Substitutions in an antibody Fv directed at a bacterial KTSC domain-containing protein

Target, a bacterial KTSC domain-containing protein: MEQYANLNGHSGVMRYEISEDAIEIIFNDRSTYLYNAEKPGVKAVAEMQRLARIGMGLETYIQRHVRSDYFRKIR

Starting antibody Fv: VH: QVQLVQSGAEVKKPGASVKVSCKASGYIFTKFGIHWVRQAPGQGLEWMGRISIRRGDTKYAPRLQDRVTMTRDTSTSTVYMELSSLRSEDTAVYYCARYMLFSLDYWGQGTTVTVSS VL: DVVMTQSPLSLPVTLGQPASISCKSSQSLLYKLRIYLLNWFQQRPGQSPRRLIYWASLRDSGVPDRFSGSGSGTDFTLKISRVEAEDVGVYYCMQSLQAPYTFGQGTRLEIK

Structure prediction before any mutation:
């Protein structure tokens, strides 16, 4: 798990883990979600991976374009 | 910084086997598959197969599947490609490459394998 | 197997002029309605391949913006808007829709 930089300072995203076709995200309430090529799809996953590495805009992107379309809630 | 560092050049006789290593660094090894691609002298690129690192699942090109074996060692972050029953037409540079989002984003430096009688 | 056909196979270009390389596949490379799994790689003399373009049109990080990819279905194009001396090498398209992944024959770009 990598630490989300949270450059804006207001994101609830804490940590993330990038894989070949997915991103796993831990939020500040300890909830954990897996997003992959099936849900929400490879285009969304690629953008989420890019934003995760940047450290800004990831939660906003999820709220606007992904919402509840995760593949699995882990916790 | 993602890096794939391959083992050194090999000279083999026909009928022998070769095992090329590819050591990964700069990312979580088990989260990304590795593909192998070769290039005969003065020729184009030929996909040989892939290995998924977490489970070790493999898929090989049909033309090679009876002679190629791919394995990994997660403790050393290393993938291996073994080609058996070598022929002169197996003379090539062998590359490992990292799979990400239906593409090959990082490539190793290549390993020259020469098969001569 | 998906057959990938590049043209031209040899491409002499004057420095500063545009270059265009065609890649045609024997079947559609559509993964989803909007995503085509067509890749472009550059291989400079004596070097390993380097990814330039993935998903037909997405430029890889660190690739100059003079490189662009376009196309859909079975017909794809790599363009270099102004060729520089460092662009000398062989360019390959590759489909990653289905195994075995297959490459075009390569296009050798040379400065004339």
């Amino acid at each position: 798990m990598e630490q989300y930089a949270n450059l804006n300072g207001h994101s609830g995203v804490m940590r993330y883990e990038i894989s070949e076709d997915a991103i796993e995200i831990i939020f500040n309430d300890r909830s954990t979600y897996l997003y992959n090529a099936e849900k929400p799809g490879v285009k969304a996953v690629a953008e989420m991976q890019r934003l995760a590495r940047i450290g800004m805009g990831l939660e906003t992107y999820i709220q606007r374009h992904v919402r509840s379309d995760y593949f699995r809630k882990i916790r | 910084q993602v890096q794939l560092v391959q083992s050194g050049a090999e000279v083999k006789k026909p009928g022998a086997s070769v095992k090329v290593s590819c050591k990964a660094s700069g990312y979580i090894f088990t989260k990304f598959g590795i593909h192998w691609v070769r290039q005969a002298p003065g020729q184009g690129l030929e996909w040989m197969g892939r290995i998924s690192i977490r489970r070790g699942d493999t898929k090989y090109a049909p033309r090679l599947q009876d002679r190629v074996t791919m394995t990994r060692d997660t403790s050393t972050s290393t993938v291996y490609m073994e080609l058996s029953s070598l022929r002169s037409e197996d003379t090539a540079v062998y590359y490992c490459a990292r799979y990400m989002l239906f593409s090959l984003d990082y490539w190793g430096q290549g390993t020259t394998v020469t098969v001569s009688s | 197997d998906v057959v990938m056909t590049q043209s031209p196979l040899s491409l002499p270009v004057t420095l500063g002029q545009p270059a265009s390389i065609s890649c045609k596949s024997s079947q559609s490379l559509l993964y989803k309605l909007r995503i085509y799994l067509l890749n472009w790689f550059q291989q400079r003399p004596g070097q390993s391949p380097r990814r330039l373009i993935y998903w037909a049109s997405l430029r890889d990080s660190g690739v100059p913006d003079r490189f662009s990819g376009s196309g859909s279905g079975t017909d794809f194009t790599l363009k270099i808007s102004r060729v520089e001396a460092e662009d000398v090498g062989v360019y390959y398209c590759m489909q990653s829709l289905q195994a075995p992944y297959t490459f075009g024959q390569g296009t050798r770009l040379e400065i004339k």

The site comprises a strand (Glu17, Ile18, Ser19), the loop that follows it (Glu20, Asp21), a further loop residue (Ala37) and a helical surface (Val42, Lys43, Ala46, Gln49). Binder residues are marked VH or VL, and unmarked residues belong to the target. Numbering runs sequentially along each chain and follows no antibody scheme. All structures and effects described here come from computational prediction and assessment of the interface, not from measurement.

In the starting design, CDR-H1 lies along the strand, CDR-H3 spans Glu20 and the helix, and CDR-L1 and CDR-L2 meet the helix. Each mutant is made from, and compared with, the best design so far, called the reference.

With VH p.Ile28Leu + p.Gly33Tyr in place, predicted binding falls sharply. In the reference, VH Ile28 rests against Glu17, and the backbone of VH Gly33 hydrogen-bonds to Glu20. The mutant cannot be placed reliably on the target. A tyrosine ring may crowd Glu20, but the effects of the two substitutions cannot be separated.

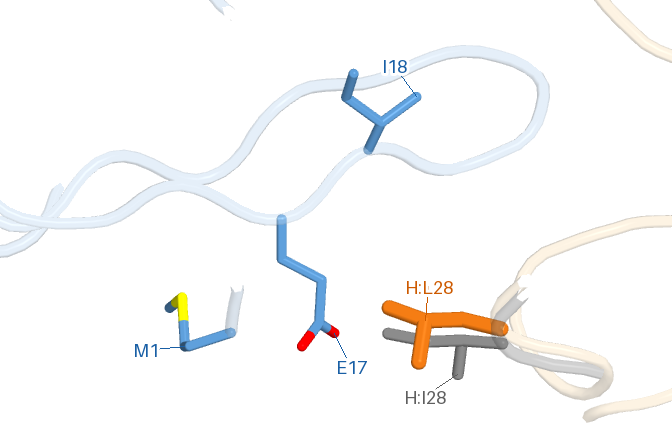
VH p.Ile28Leu overlaid on the reference pose, with the old side chain in gray, the new one in orange and target Met1, Glu17 and Ile18 in blue. Here and below, any dashes link polar atoms that lie close in one sampled model; the description keeps to bonds found in a majority of the models.

Bearing VL p.Tyr31Lys, the Fv is predicted to bind much less strongly. VL Tyr31 lies against Val42 of the helix, and no dependable pose emerges once it is replaced. A flexible, charged lysine is probably a poor substitute for a ring covering a nonpolar side chain.

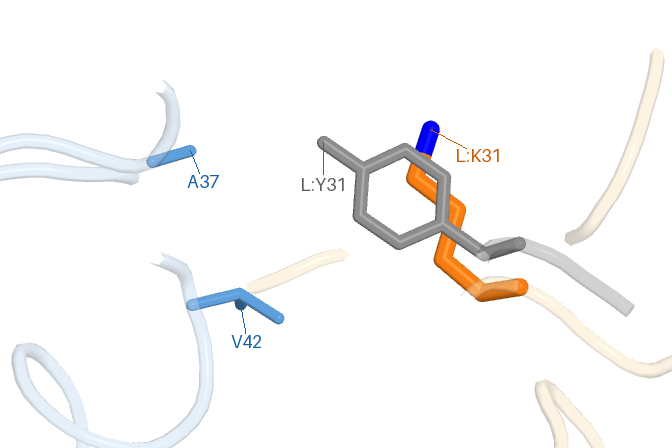
VL p.Tyr31Lys beside target Ala37 and Val42.

Scoring VH p.Lys31Asn suggests better binding, and this mutant becomes the reference. The lysine forms a salt bridge with Glu17. Asparagine exchanges it for hydrogen bonds to Glu17 and the backbone of Ile18, while keeping the contact with Ser19 and the main-chain hydrogen bond to Glu20. A short amide appears to match this strand better than a long cation does.

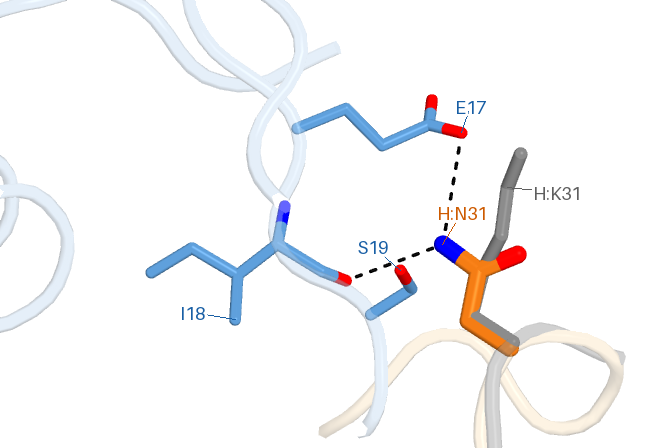
VH p.Lys31Asn with target Glu17, Ile18 and Ser19.

Following VL p.Ala99Tyr, the Fv is expected to bind about as tightly as the reference. Neither side chain at this CDR-L3 position makes a persistent contact with the target, which may explain why the added bulk is tolerated. Alanine is retained.

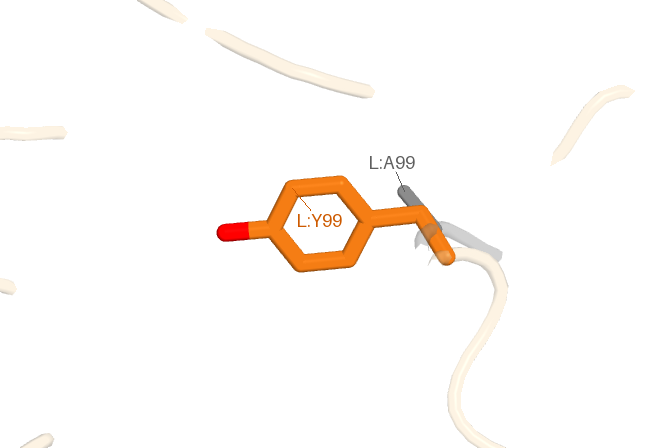
VL p.Ala99Tyr, with no target residue near enough to be drawn.

With VH p.Leu101Val in place, modelled binding drops steeply. VH Leu101 links two parts of the site, its backbone hydrogen-bonding to that of Glu20 while it also touches Ala46. The valine mutant has no reliable pose, possibly because a shorter, β-branched side chain cannot reach the helix from the same backbone position.

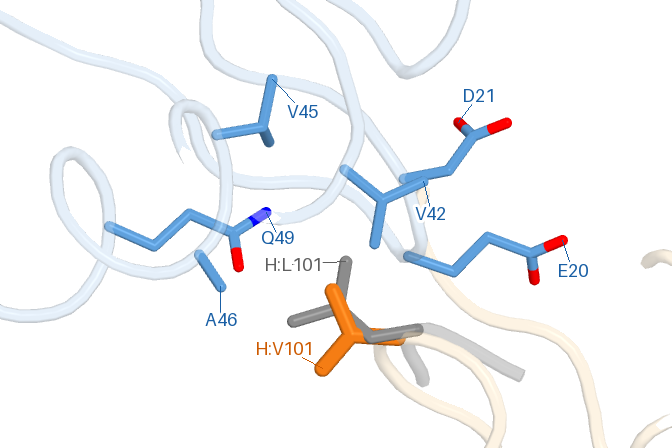
VH p.Leu101Val among target Glu20, Asp21, Val42 and Ala46.

Bearing VH p.Asn31Gln, the Fv is predicted to bind far more weakly. The amide is conserved, yet the complex becomes uncertain. The extra methylene plausibly carries the amide past the point where VH Asn31 bonds to both Glu17 and the Ile18 backbone, without supplying the charge that lysine offers Glu17.

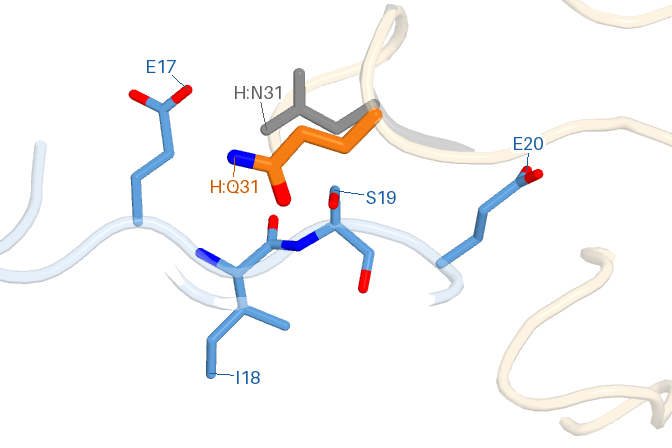
VH p.Asn31Gln overlaid on the reference pose, beside target Glu17 to Glu20.

Scoring VH p.Phe102Trp + VL p.Trp55Val suggests much poorer binding. In the reference, VH Phe102 meets Val42, and VL Trp55 covers Val42, Lys43 and Ala46. The mutant yields no trustworthy arrangement. Crowding by the larger VH ring, loss of the broad VL indole, or both could be responsible.

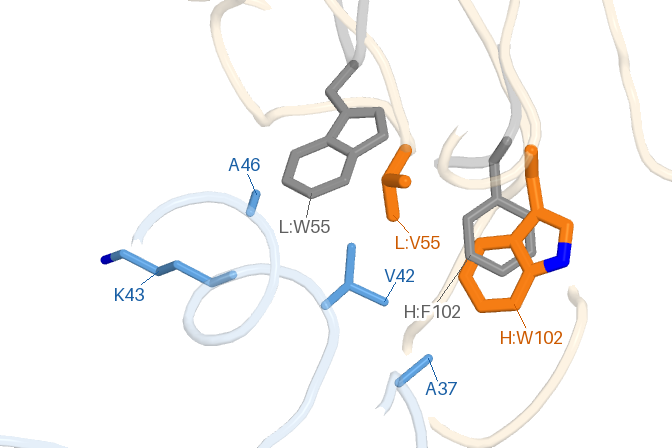
VH p.Phe102Trp + VL p.Trp55Val with target Ala37, Val42, Lys43 and Ala46.

Following VH p.Phe32Ser, the Fv is expected to bind far less tightly. The phenyl ring extends across Ile18, Ser19 and Glu20. A small, polar serine presumably leaves this stretch uncovered, and the mutant has no well-defined position on the target.

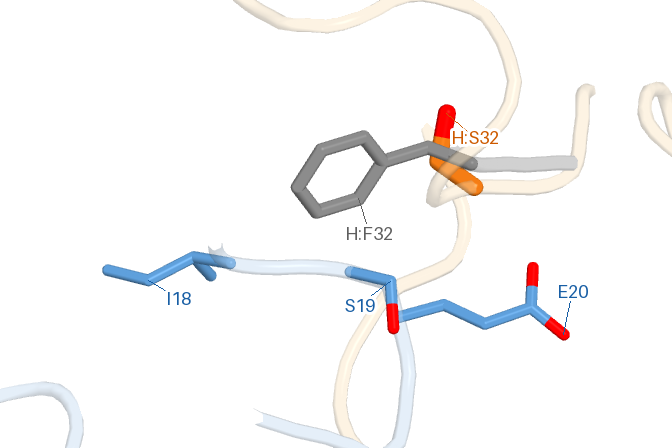
VH p.Phe32Ser overlaid on the reference pose, with target Ile18, Ser19 and Glu20.

With VH p.Asn31Lys + p.Leu101Thr in place, computed binding falls greatly. The pair removes the amide that bonds to the strand and the leucine that reaches Ala46, and no reliable complex results. Lysine is already the less favored residue at VH 31, and threonine shares the short, branched shape of valine, so both may contribute.

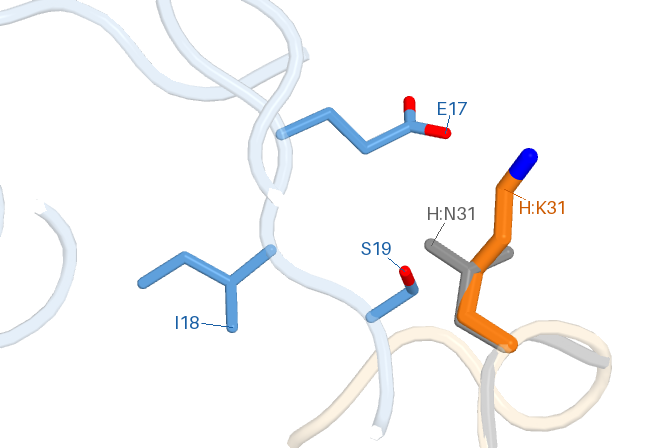
VH p.Asn31Lys overlaid on the reference pose, with target Glu17, Ile18 and Ser19.

Bearing VH p.Phe32Leu, the Fv binds much less strongly in the prediction. Leucine keeps the position hydrophobic, but its placement is as uncertain as that of the serine mutant. Together, the two results imply that covering Ile18 to Glu20 depends on the size or flatness of the ring.

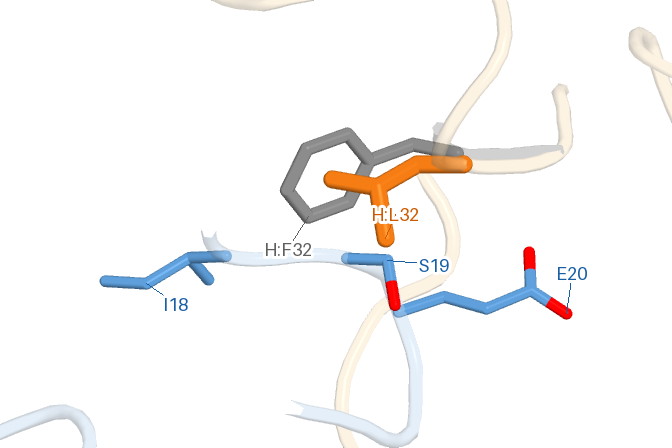
VH p.Phe32Leu overlaid on the reference pose, beside target Ile18, Ser19 and Glu20.

Scoring VH p.Leu101His points to far poorer binding. With no credible pose, the fate of the contacts with Glu20 and Ala46 is unknown. A rigid, polar imidazole may suit the surface around Ala46 less well than an aliphatic chain does.

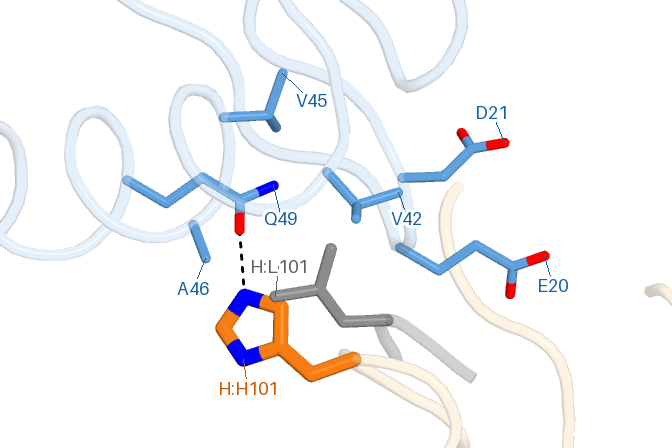
VH p.Leu101His among target Glu20, Val42, Val45 and Ala46.

Following VH p.Phe102Asp, the Fv is expected to bind much less tightly. The substitution replaces the ring against Val42 with a carboxylate, and the pose is no longer well determined. Lost nonpolar contact and the cost of burying a charge are both likely causes.

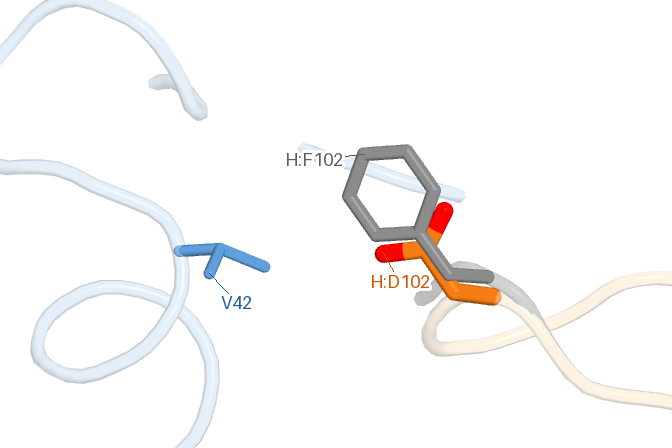
VH p.Phe102Asp overlaid on the reference pose, next to target Val42.

With VL p.Arg34Glu in place, predicted binding rises, and the substitution is carried forward. Neither residue contacts the target consistently, so direct contacts do not explain the gain. In the starting design, however, VL Arg34 lies near Lys43, and reversing its charge may relieve repulsion.

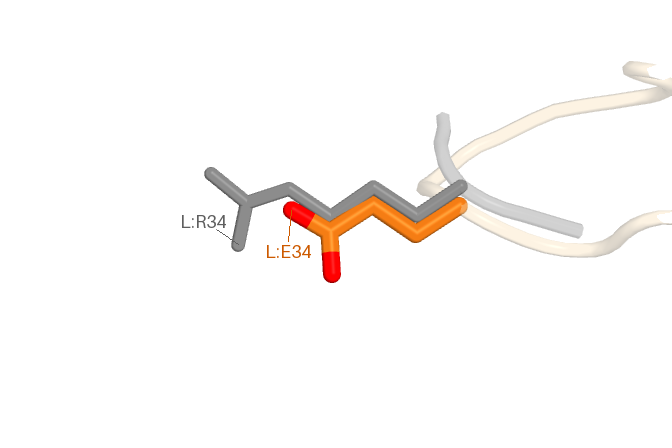
VL p.Arg34Glu, with no target residue within drawing distance.

Bearing VL p.Ile35Gly, the Fv is predicted to bind less strongly. The isoleucine only grazes Val42 and Lys43, and glycine makes no lasting contact. Elsewhere, VL Trp55 loses its contacts with Lys43 and Ala46, while VH Leu101 gains contacts with Asp21 and Val42, and VL Glu34 with Gly41. The isoleucine may therefore help to keep the light chain seated on the helix.

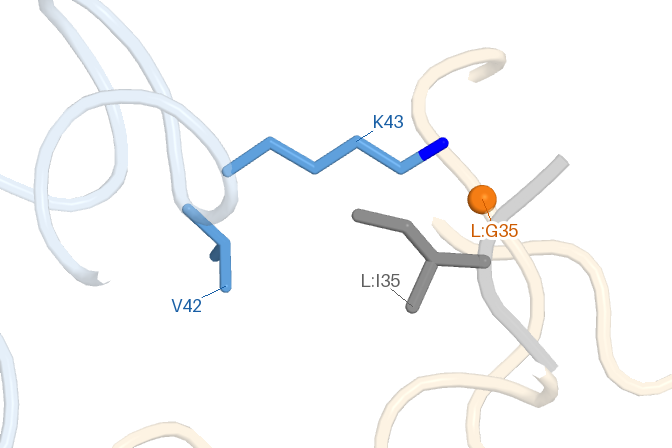
VL p.Ile35Gly beside target Val42 and Lys43.

Scoring VH p.Tyr99Lys + VL p.Leu33Asp suggests better binding, and both substitutions enter the reference. VH Lys99 keeps the contact that tyrosine makes with Glu20 and adds a salt bridge. VL Leu33 has no stable partner, whereas VL Asp33 lies against Lys43 and forms a backbone hydrogen bond with it. Each new charge complements its neighbor on the target, but neither substitution is tested alone.

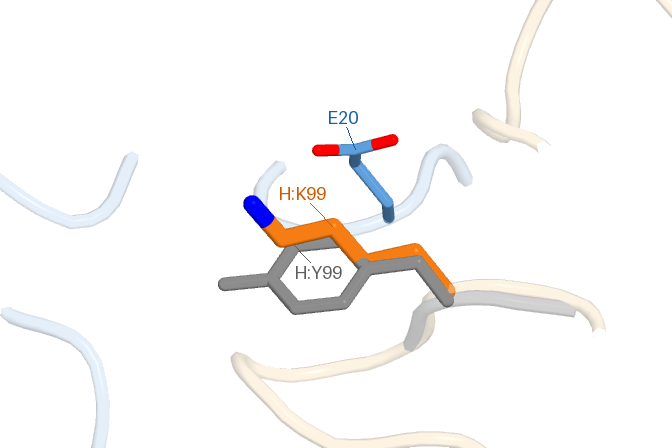
VH p.Tyr99Lys with target Glu20.

Following VH p.Lys99Asn, the Fv is expected to bind about as tightly as the reference, which keeps its lysine. A hydrogen bond to Glu20 replaces the salt bridge and packing, and VH Phe102 loses a contact with Ala37. A neutral hydrogen-bond donor thus seems to serve Glu20 about as well as a cation.

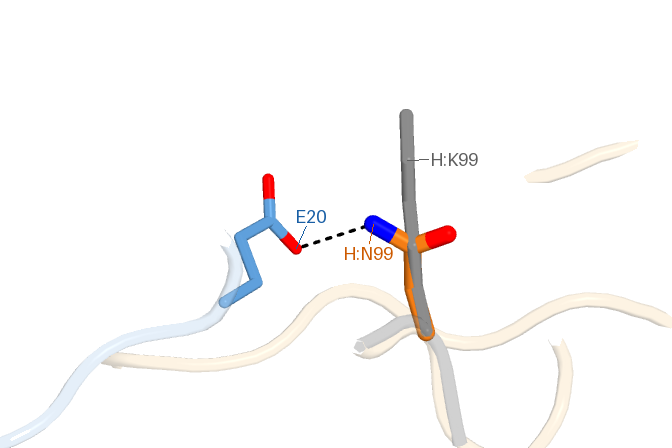
VH p.Lys99Asn with target Glu20.

With VH p.Gly33Tyr + p.Leu101Phe in place, modelled binding falls sharply. VH Phe101 keeps the main-chain bond to Glu20 and spreads over Asp21, Val45, Ala46 and Gln49. VH Tyr33 touches Glu20 but lacks the backbone hydrogen bond that glycine makes. Broader contact evidently does not ensure a better prediction. Both mutants containing VH Tyr33 fare badly, which casts suspicion on it without isolating its effect.

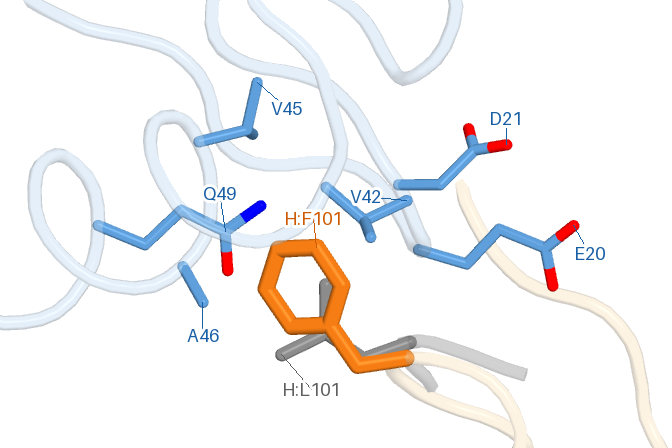
VH p.Leu101Phe among target Glu20, Asp21, Val45, Ala46 and Gln49.

The best design of the series carries VH p.Lys31Asn + p.Tyr99Lys and VL p.Leu33Asp + p.Arg34Glu. Its interface is modelled with confidence, and its predicted binding is far better than that of the starting design.

Its sequence is: VH: QVQLVQSGAEVKKPGASVKVSCKASGYIFTNFGIHWVRQAPGQGLEWMGRISIRRGDTKYAPRLQDRVTMTRDTSTSTVYMELSSLRSEDTAVYYCARKMLFSLDYWGQGTTVTVSS VL: DVVMTQSPLSLPVTLGQPASISCKSSQSLLYKDEIYLLNWFQQRPGQSPRRLIYWASLRDSGVPDRFSGSGSGTDFTLKISRVEAEDVGVYYCMQSLQAPYTFGQGTRLEIK

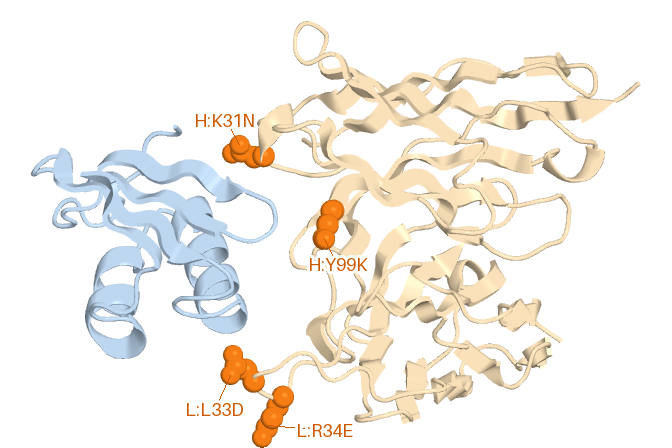
The final complex, with the target in pale blue, the Fv in pale orange and the side chains that differ from the start as orange spheres.

The predictions favor a binder that combines closely fitted polar contacts along Glu17 to Glu20 with nonpolar cover for the helix. On the strand, they favor a short amide at VH 31 and an aromatic ring at VH 32. Glu20 is the focus of the interface, held by the backbones of VH Asn31, Gly33 and Leu101 and by a donor side chain, lysine or asparagine, at VH 99. On the helix, the preferred design keeps VH Leu101 against Ala46 and the rings of VH Phe102, VL Tyr31 and VL Trp55 around Val42, with VL Ile35 alongside. Near Lys43 it has acidic residues at VL 33 and 34, although the evidence for VL Asp33, as for VH Gly33 and VL Trp55, comes only from paired substitutions.

The predictions disfavor replacing the contacting rings with smaller or charged side chains, lengthening the amide at VH 31 and removing the side chain at VL 35. They also argue for keeping leucine at VH 101 and, less certainly, for avoiding bulk at VH 33. At these closely fitted positions, chemical similarity is a poor guide unless length and shape are also preserved.